User: Which surface of the target does this binder cover? The target is an S24 family peptidase from Shewanella, and the design is a 74-residue minibinder.

Target: MKLSPMPISCGIGGFESAAKEYAQKDLSLDEFLVIHPSTTFLTLIDGNDMVNIGIHNHDIAIVDRDITARHRDVVIINLNGDISCKILDAERRLLLSGSNDNKPIPINESDEFVIIGVVTSSIRCFKPLTLPSKVDIGPVDTSNHA

Starting binder: MSSGSRAILIFFDEDGNALFYAQNSSGKAVRMDVRADGRARVEIEDNGRVRVIEMEVPIERALDVTREIWRRLQ

This is the structural model for those sequences.
Amino acid sequence: MKLSPMPISCGIGGFESAAKEYAQKDLSLDEFLVIHPSTTFLTLIDGNDMVNIGIHNHDIAIVDRDITARHRDVVIINLNGDISCKILDAERRLLLSGSNDNKPIPINESDEFVIIGVVTSSIRCFKPLTLPSKVDIGPVDTSNHA
Amino acid sequence: MSSGSRAILIFFDEDGNALFYAQNSSGKAVRMDVRADGRARVEIEDNGRVRVIEMEVPIERALDVTREIWRRLQ
């Protein structure tokens, strides 16, 4: 994906010349947003518990498994089998929601608690997200899941 | 048992296949493995019982299908 080399502004002449002048690099969105490609995955956010930090229902979160989670990170977790998106309070050992219902969830010693990864960014798509419908896969056996 | 922001995990491999996964503490889970050509294998777990369904799901619709299966499993 390429980014415009210049912010677009209305009503000011000379923009087209400046835009061409700054077309210096083919910028991949992955190079911009993905620190560790082999440990990065996506999640679809289901619910509104994180709206106060700007993460809404149906947003895509970019998650990295190779980042050590720290206090106040947004994390994807598994708590007693529940996979969810929370804010980590590492100082008080709480999981916080990003909603008006700010009801902390304590992490007890008896809990099965795993941090699956750290959310590094989120994407809100204002047009429906369409995954590629076609991939050139050549003559490869891809039916081994039976 | 279904409050809060849940996450459906999405993975892609180098061949364009995809994995969609969700689970909760009520013993429910869904796993969908979708091939790039649209053949999908769906595993649905409900309190230790696992069903396997084979279906055709274009990969661009696989996330929506996973969400609907997950919603109905609740």
């Amino acid at each position: 994906m390429k980014l415009s080399p210049m912010p677009i502004s209305c009503g000011i002449g000379g923009f087209e010349s400046a835009a061409k002048e700054y077309a210096q690099k083919d910028l991949s969105l992955d190079e911009f947003l993905v620190i560790h490609p082999s440990t990065t995955f996506l999640t679809l956010i289901d619910g509104n518990d994180m709206v106060n930090i700007g993460i809404h229902n149906h947003d895509i979160a970019i998650v990295d498994r190779d980042i050590t989670a720290r206090h106040r990170d947004v994390v994807i977790i598994n708590l007693n089998g529940d996979i969810s998106c929370k804010i980590l309070d590492a100082e008080r050992r709480l999981l916080l929601s990003g909603s008006n219902d700010n009801k902390p969830i304590p992490i007890n010693e008896s809990d099965e608690f795993v941090i699956i990864g750290v959310v590094t960014s989120s994407i809100r798509c204002f047009k429906p997200l369409t995954l590629p419908s076609k991939v050139d896969i050549g003559p490869v056996d891809t039916s081994n899941h039976a | 048992m279904s409050s809060g922001s849940r996450a459906i995990l999405i993975f892609f491999d180098e061949d364009g296949n995809a994995l969609f996964y969700a689970q909760n503490s009520s013993g429910k889970a869904v796993r969908m493995d979708v091939r790039a050509d649209g053949r999908a294998r769906v595993e649905i777990e409900d309190n230790g019982r696992v069903r396997v369904i084979e279906m055709e799901v274009p990969i661009e619709r696989a996330l929506d299908v996973t969400r609907e299966i997950w919603r109905r499993l609740q």

Advisor: It covers an exposed strand edge, target Phe41 to Asp46, which pairs with the binder's first strand. Beside this lie target Ile76 and Ile83, while the binder's N-terminal loop meets target Asp49 and Cys85, and its helix reaches target Leu44, His58 and Leu131. Every structure and binding outcome discussed here is a computed prediction, not a measurement.

User: Call the best design so far the incumbent. Is the binder mutant with Gly4 to His and Arg35 to Ser a gain or a loss?

Advisor: Seemingly neither; the prediction is a wash, so the starting design remains the incumbent. His4, in the N-terminal loop, keeps the backbone hydrogen bond to target Asp49, adds a bond to target Lys86 and rests against target Ile105. Binder Phe20 meets target Leu131, but binder Arg6 loses its salt bridge to target Asp46. Position 35, on the third strand, makes no lasting contact either way.

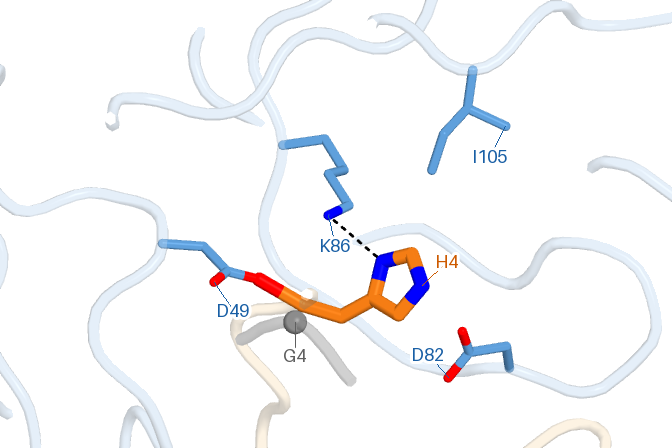
Gly4 to His near target Asp49, Lys86 and Ile105, with the old residue gray, the new one orange and the target's residues blue. In every panel, a dashed line is a polar contact in that particular model; the text goes by what most predictions agree on, which may be fewer bonds.

User: Would the Arg67 to Met mutant bind more weakly than the incumbent, or more strongly?

Advisor: Probably neither; they are predicted to be roughly equal, and the mutation is dropped. On the helix, Met67 lies against target Leu44 and His58 as arginine does, but gives up the hydrogen bond to His58. That suggests the bond is dispensable.

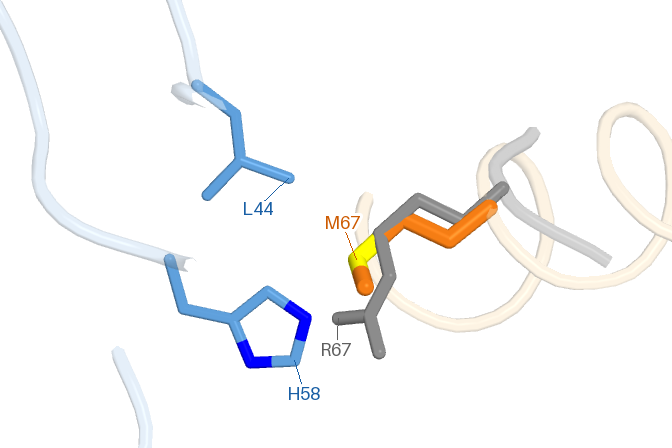
Arg67 to Met beside target Leu44 and His58.

User: Claim: the mutant with Arg6 to Phe and Arg67 to Gln binds better than the incumbent. Agree or disagree?

Advisor: Disagree; it is predicted to bind worse, so neither mutation stays. In the incumbent, Arg6 on the first strand holds target Asp46 through both backbone and side chain, and Arg67 contacts target Leu44 and His58. The mutant cannot be placed reliably on the target, so its contacts are unknown, and neither mutation can be singled out.

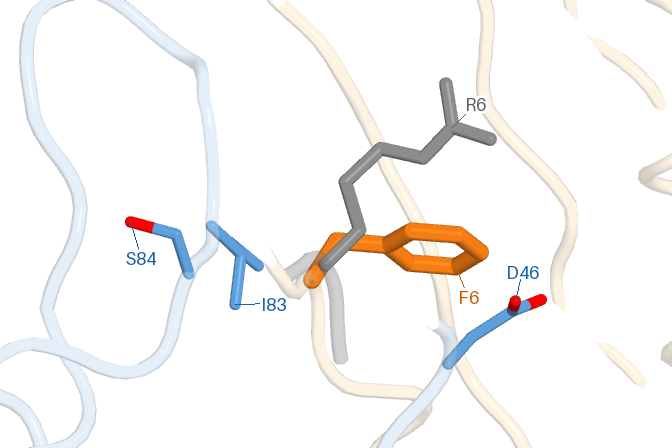
Arg6 to Phe with target Asp46, Ile83 and Ser84.

User: Would Asn17 to His hurt how this binder sticks to the target?

Advisor: No, the prediction shows no real effect, and the incumbent stands. Neither side chain at this second-strand position engages the target consistently.

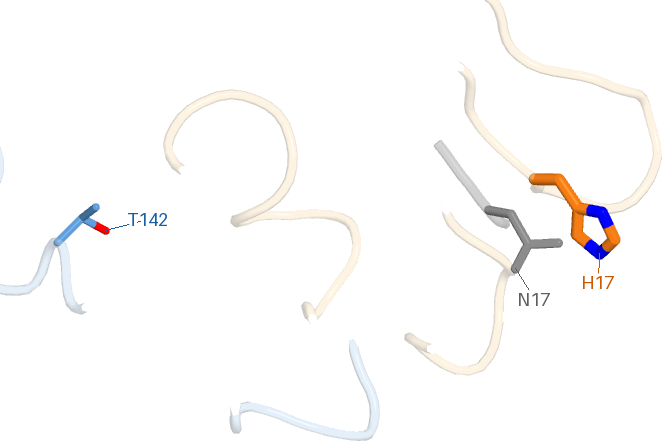
Asn17 to His, shown with target Thr142.

User: Should Arg6 to Gln together with Glu60 to Asp be avoided?

Advisor: Not necessarily; the pair is modelled as neutral, though it is not adopted. Gln6 keeps the backbone pairing with target Asp46 but loses the salt bridge. On the helix, the shorter Asp60 touches target Thr130 instead of Leu131 and Ser133. Binder Ala7 gains a backbone bond with target Ile83, and binder Phe20 reaches target Leu131, so gains may offset losses.

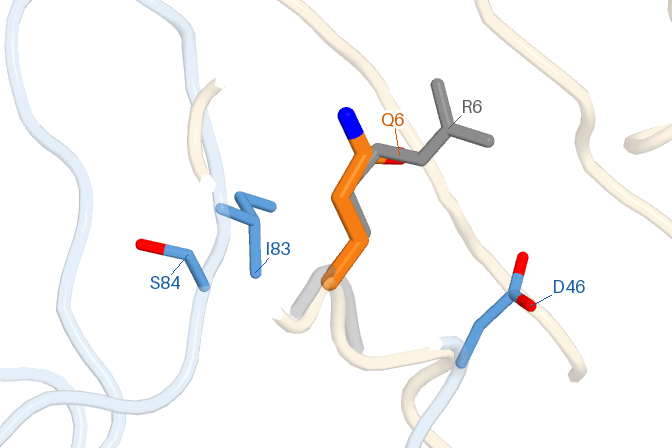
Arg6 to Gln with target Asp46, Ile83 and Ser84.

User: What happens to binding when the binder carries Ala7 to Val and Arg67 to Leu?

Advisor: Predicted binding stays level, and both are set aside. On the first strand, Val7 still touches target Ile76 and trades target Thr43 for Ile83 and Ser84. Leu67 keeps target Leu44 but lets go of His58, while binder Gln23 gains a backbone bond with target Ile83.

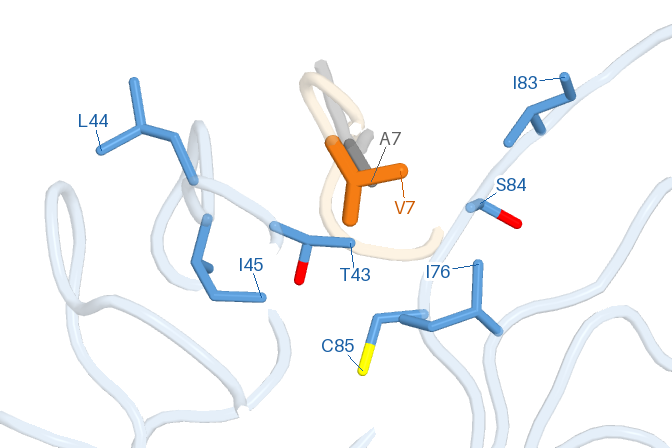
Ala7 to Val among target Thr43, Ile76, Ile83 and Ser84.

User: In your view, is Ile59 to Arg a gain or a loss?

Advisor: A predicted gain, and this mutant becomes the incumbent. Ile59, on the helix, only grazes target Leu131. Arg59 lies against that leucine, forms a backbone-to-backbone hydrogen bond with it and also bonds to the backbone of target Pro132. The binder shifts its seating, bringing its Phe20 onto target Leu131, its Ala7 onto target Ser84 and its Gln23 into backbone pairing with target Ile83. Arginine plausibly suits this target loop because it offers a long nonpolar stem and a tip that donates hydrogen bonds.

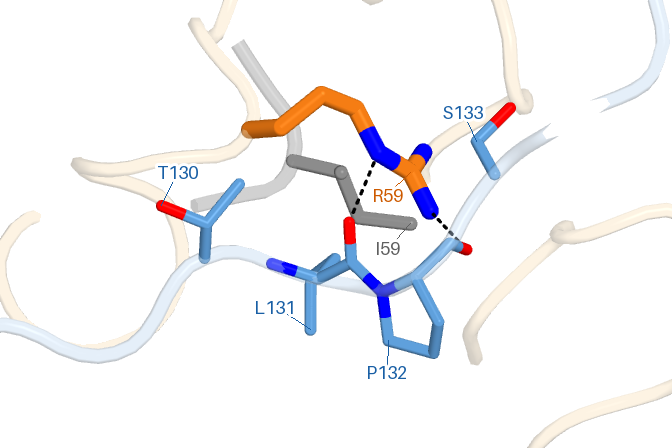
Ile59 to Arg beside target Thr130 through Ser133, with the old binder laid onto the new pose.

User: Would adding Gly4 to Glu and Arg67 to Phe make binding weaker or stronger?

Advisor: Stronger, by the prediction, so both join Arg59 in the incumbent. Where Gly4 hardly reaches the target, Glu4 forms a salt bridge with target Lys86, although it sits near the like charges of target Asp49 and Asp82. Phe67 gives up the hydrogen bond to target His58 and spreads its ring across target Leu44, Asp46 and His58. Binder Ser3 gains backbone bonds with target Asn48 and Asp49, and binder Ala7 swaps its contact with target Ser84 for a backbone bond with Ile83. Either mutation, or both, could be responsible.

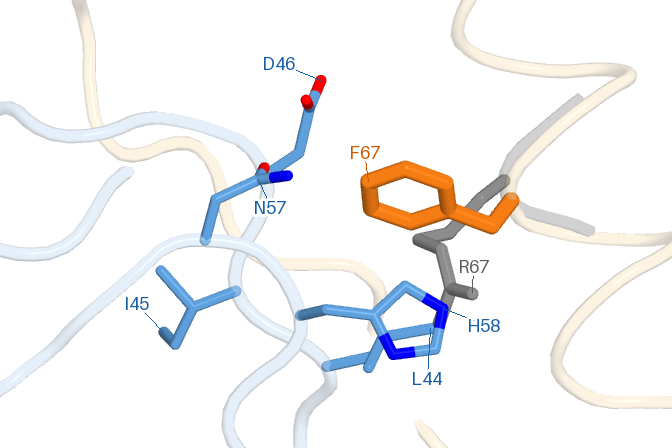
Arg67 to Phe with target Leu44, Asp46 and His58.

User: Claim: Gly16 to Met improves on the incumbent. Agree or disagree?

Advisor: Disagree; computed binding is about equal, and Gly16 stays. On the second strand, Met16 settles against target Pro132, Ser133 and Lys134, which glycine only brushes, and binder Asp15 gains a salt bridge to that lysine. Binder Ser3 loses its backbone pairing with target Asn48. Covering more surface does not necessarily improve a design.

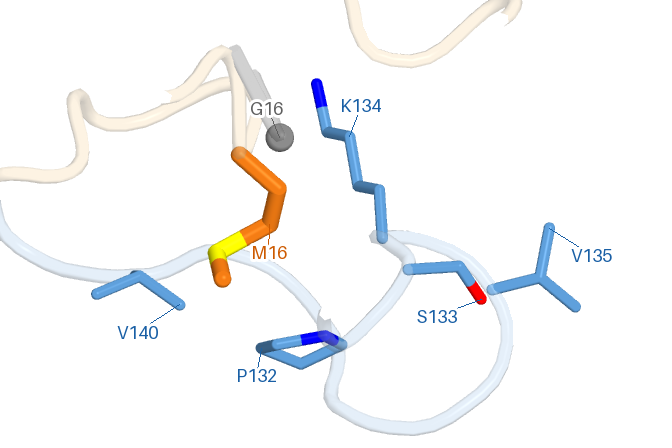
Gly16 to Met with target Pro132, Ser133 and Lys134.

User: Would Arg71 to Lys hurt the binder's hold?

Advisor: No, it is expected to have no real effect, so Arg71 remains. Both residues, late in the helix, form a salt bridge with target Asp46. Lysine also presses against that aspartate, while binder Ser3 loses its backbone pairing with target Asn48. Keeping the charge probably keeps what matters here.

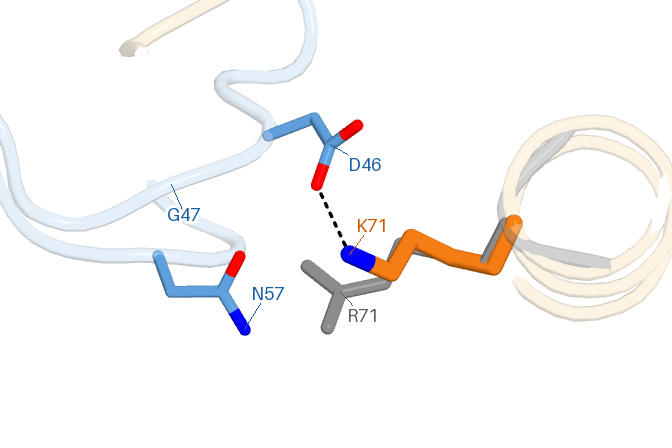
Arg71 to Lys near target Asp46, Gly47 and Asn57.

User: Should Phe12 to Pro be avoided?

Advisor: Yes, predicted binding drops, and the mutant is discarded. Phe12, on the first strand, leans on target Leu131 and Pro132. Proline holds neither, and a new contact between binder Ala18 and target Leu131 apparently does not compensate. Binder Ser3 also loses its pairing with target Asn48. The missing ring is a likely cause, and proline may distort the strand too.

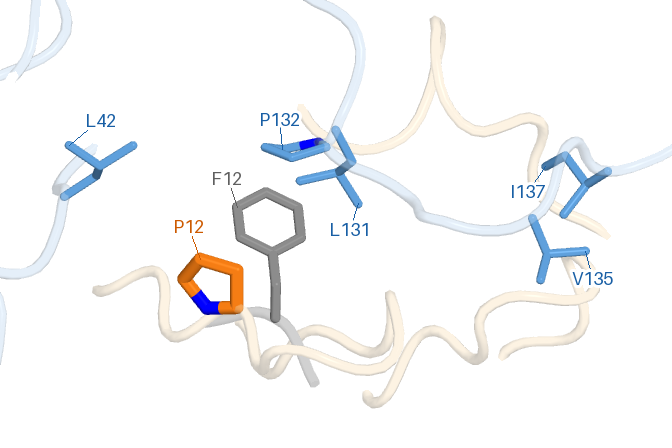
Phe12 to Pro with target Leu42, Leu131 and Pro132.

User: What happens when the binder carries Arg6 to Tyr and Gln74 to His?

Advisor: Predicted binding deteriorates sharply, and the incumbent stands. Its Arg6 pairs with the backbone of target Asp46 and now forms a salt bridge with target Asp82, while its C-terminal Gln74 hydrogen-bonds to target Asp46. No trustworthy arrangement emerges for the mutant. As with Phe6, an aromatic ring may fit poorly here, but each comes with a second mutation, so the cause is unsettled.

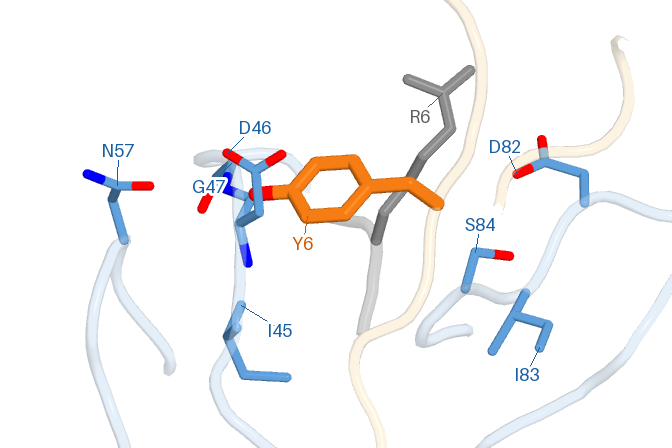
Arg6 to Tyr near target Asp46 and Asp82, with the mutant laid onto the earlier design's pose.

User: Is Leu9 to Phe with Asp64 to Asn a gain or a loss?

Advisor: A large predicted loss, so neither is kept. On the first strand, Phe9 retains leucine's contacts with target Phe41 and Ile83 and adds Thr43 and Ile116. On the helix, Asn64 loses aspartate's hydrogen bond to target His58. Binder Tyr21 comes off target Ile83 and binder Gln23 no longer rests on target Gly81, while binder Ser25 picks up target Gly81 and Asp82. The larger ring may displace its neighbours, or the lost bond may matter; this mutant cannot separate the two.

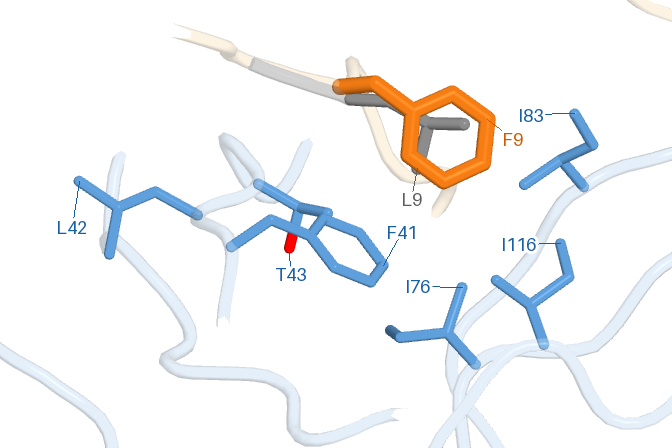
Leu9 to Phe among target Phe41, Thr43, Ile83 and Ile116.

User: Would the Arg6 to Lys mutant bind more weakly or more strongly?

Advisor: More strongly, as modelled, and Lys6 enters the incumbent. It preserves the backbone bond with target Asp46 and the salt bridge with target Asp82, and now also nestles against Asp82. Binder Ser2 gains contact with target Asp49 and hydrogen bonds to target Ser99 and Asp101, though binder Ser5 loses a bond to the backbone of target Met50. Perhaps the slimmer positive side chain lets the N-terminal loop settle better.

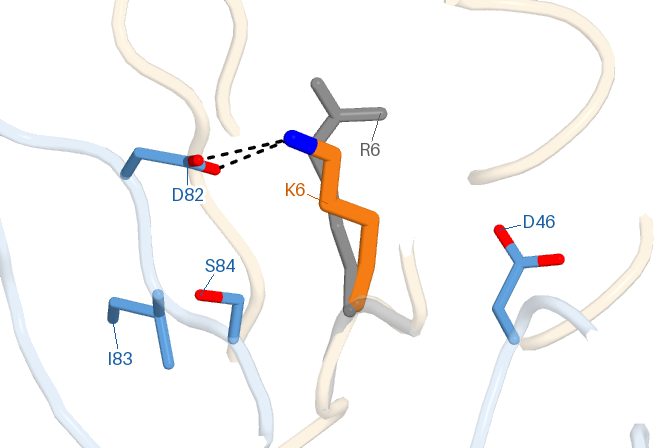
Arg6 to Lys with target Asp46, Asp82, Ile83 and Ser84.

User: Claim: Ala7 to Val, alone on this incumbent, makes a better binder. Agree or disagree?

Advisor: Disagree; it is predicted to bind far worse, and Ala7 stays. Valine touches target Ile76, Ile83, Ser84 and Cys85, but loses alanine's contact with target Thr43 and its backbone bond with Ile83. Binder Ser2 loses its new contacts, while binder Ser25 bonds to target Asp82. Valine is tolerated in the starting design alongside Leu67, so the effect seems to depend on context: the present seating may leave less room for a branched side chain.

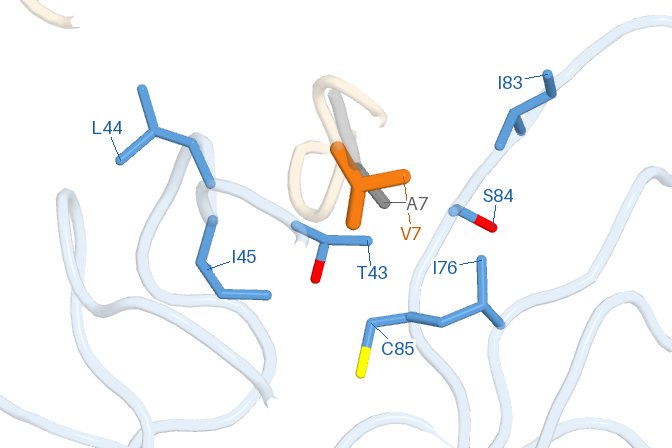
Ala7 to Val among target Thr43, Ile76, Ile83 and Cys85.

User: Would Asp15 to Glu hurt binding?

Advisor: No, little effect is predicted, and the incumbent is unchanged. Asp15 sits in a binder loop without a persistent target contact, and the longer glutamate merely skims target Ser133.

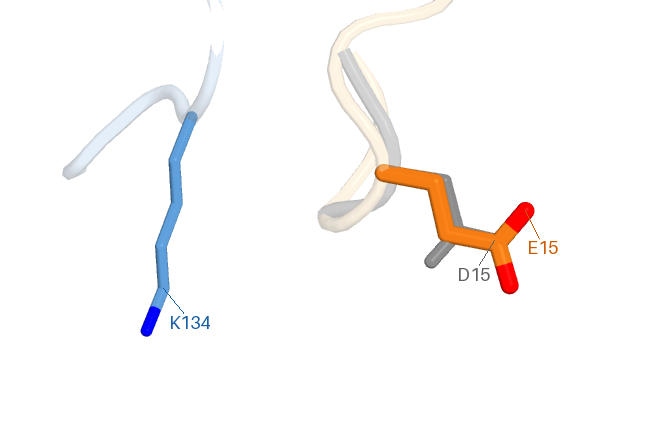
Asp15 to Glu, shown with target Lys134.

User: Should Phe67 to Leu be avoided?

Advisor: Not necessarily; it is computed to be neutral, though Phe67 is retained. Leucine keeps target Asp46 and His58 but loses Leu44, and binder Lys6 sits less snugly on target Asp82. An aromatic ring therefore seems unnecessary at this position.

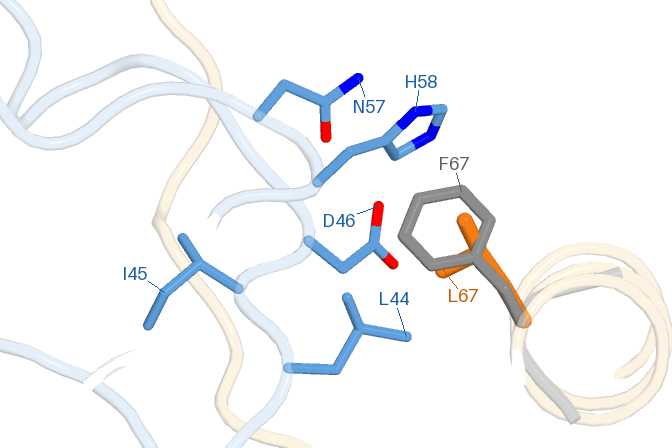
Phe67 to Leu with target Leu44, Asp46 and His58.

User: What happens to binding with Phe12 to Asn?

Advisor: It is predicted to deteriorate greatly, so Phe12 stays. The small polar asparagine loses target Leu131 and Pro132, and binder Arg59 also loses its grip on Leu131, although binder Leu63 gains target Leu44. Since proline fares poorly too, the ring probably helps hold this target loop against the binder.

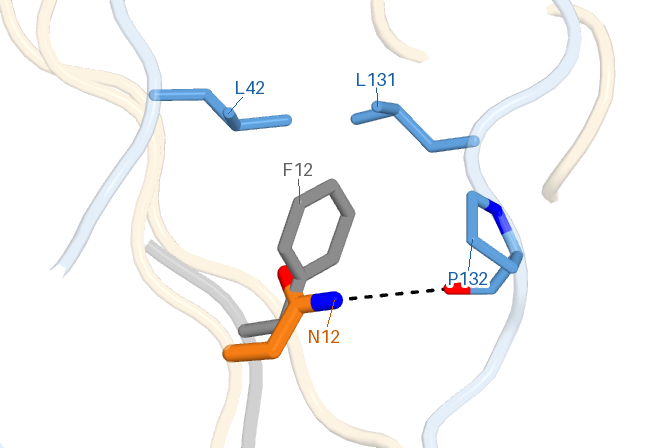
Phe12 to Asn with target Leu42, Leu131 and Pro132.

User: Is Ser5 to Tyr a gain or a loss?

Advisor: A heavy predicted loss, and it is rejected. Ser5, just before the first strand, tucks against target Gly47, hydrogen-bonds to both backbone and side chain of target Asp49, and pairs with the backbone of target Cys85. With tyrosine, the binder finds no dependable position. Presumably the ring is too bulky to put its hydroxyl where serine's goes.

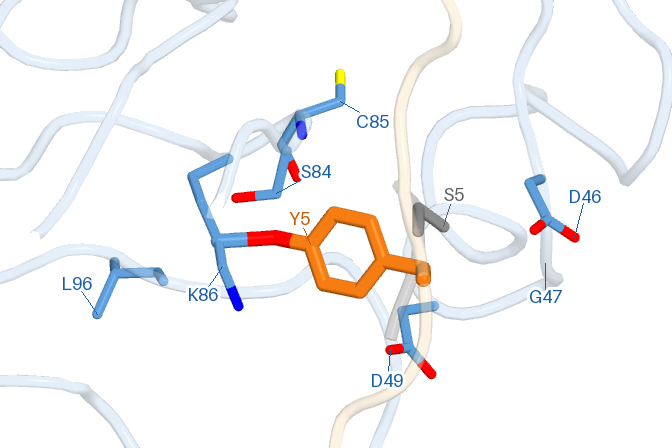
Ser5 to Tyr among target Gly47, Asp49, Cys85 and Lys86.

User: Which design comes out best overall?

Advisor: The one carrying Gly4 to Glu, Arg6 to Lys, Ile59 to Arg and Arg67 to Phe. It is predicted to bind far better than the start, with a confidently modelled interface.

Final binder: MSSESKAILIFFDEDGNALFYAQNSSGKAVRMDVRADGRARVEIEDNGRVRVIEMEVPRERALDVTFEIWRRLQ

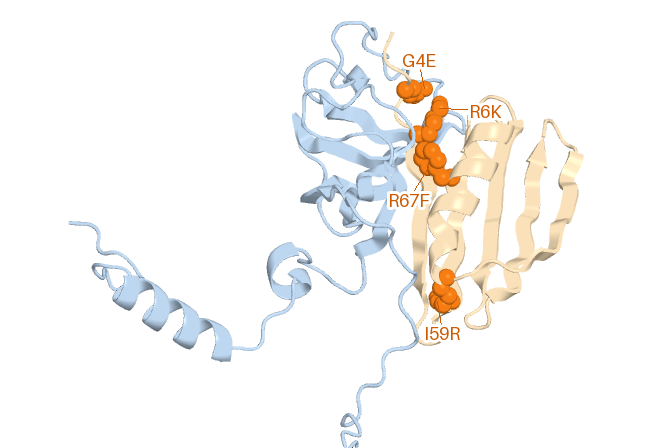
The whole final complex, with the target pale blue, the binder pale orange and the side chains that differ from the start as orange spheres.

User: What does this target want from a binder?

Advisor: The predictions favor a strand that pairs with target Leu42, Leu44 and Asp46 through binder positions 10, 8 and 6, with nonpolar side chains covering target Phe41 and Ile83. Where that strand begins, they favor small residues, Ser5 for its hydrogen bonds and Ala7 for its close fit, with Lys6 between them facing target Asp82.

The other anchor is target Leu131 and Pro132, held by the binder's aromatic Phe12 and long, hydrogen-bonding Arg59. Binder Glu4 by target Lys86 and binder Phe67 over target His58 are favored as a pair, and leucine serves about as well at 67.

They argue against bulk at binder position 5, valine at 7 in the final seating, and proline or asparagine at 12. Aromatics at 6, and Phe9 with Asn64, also look unfavorable, though only double mutants speak to them. Extra reach from binder positions 15 and 16 brings no predicted benefit.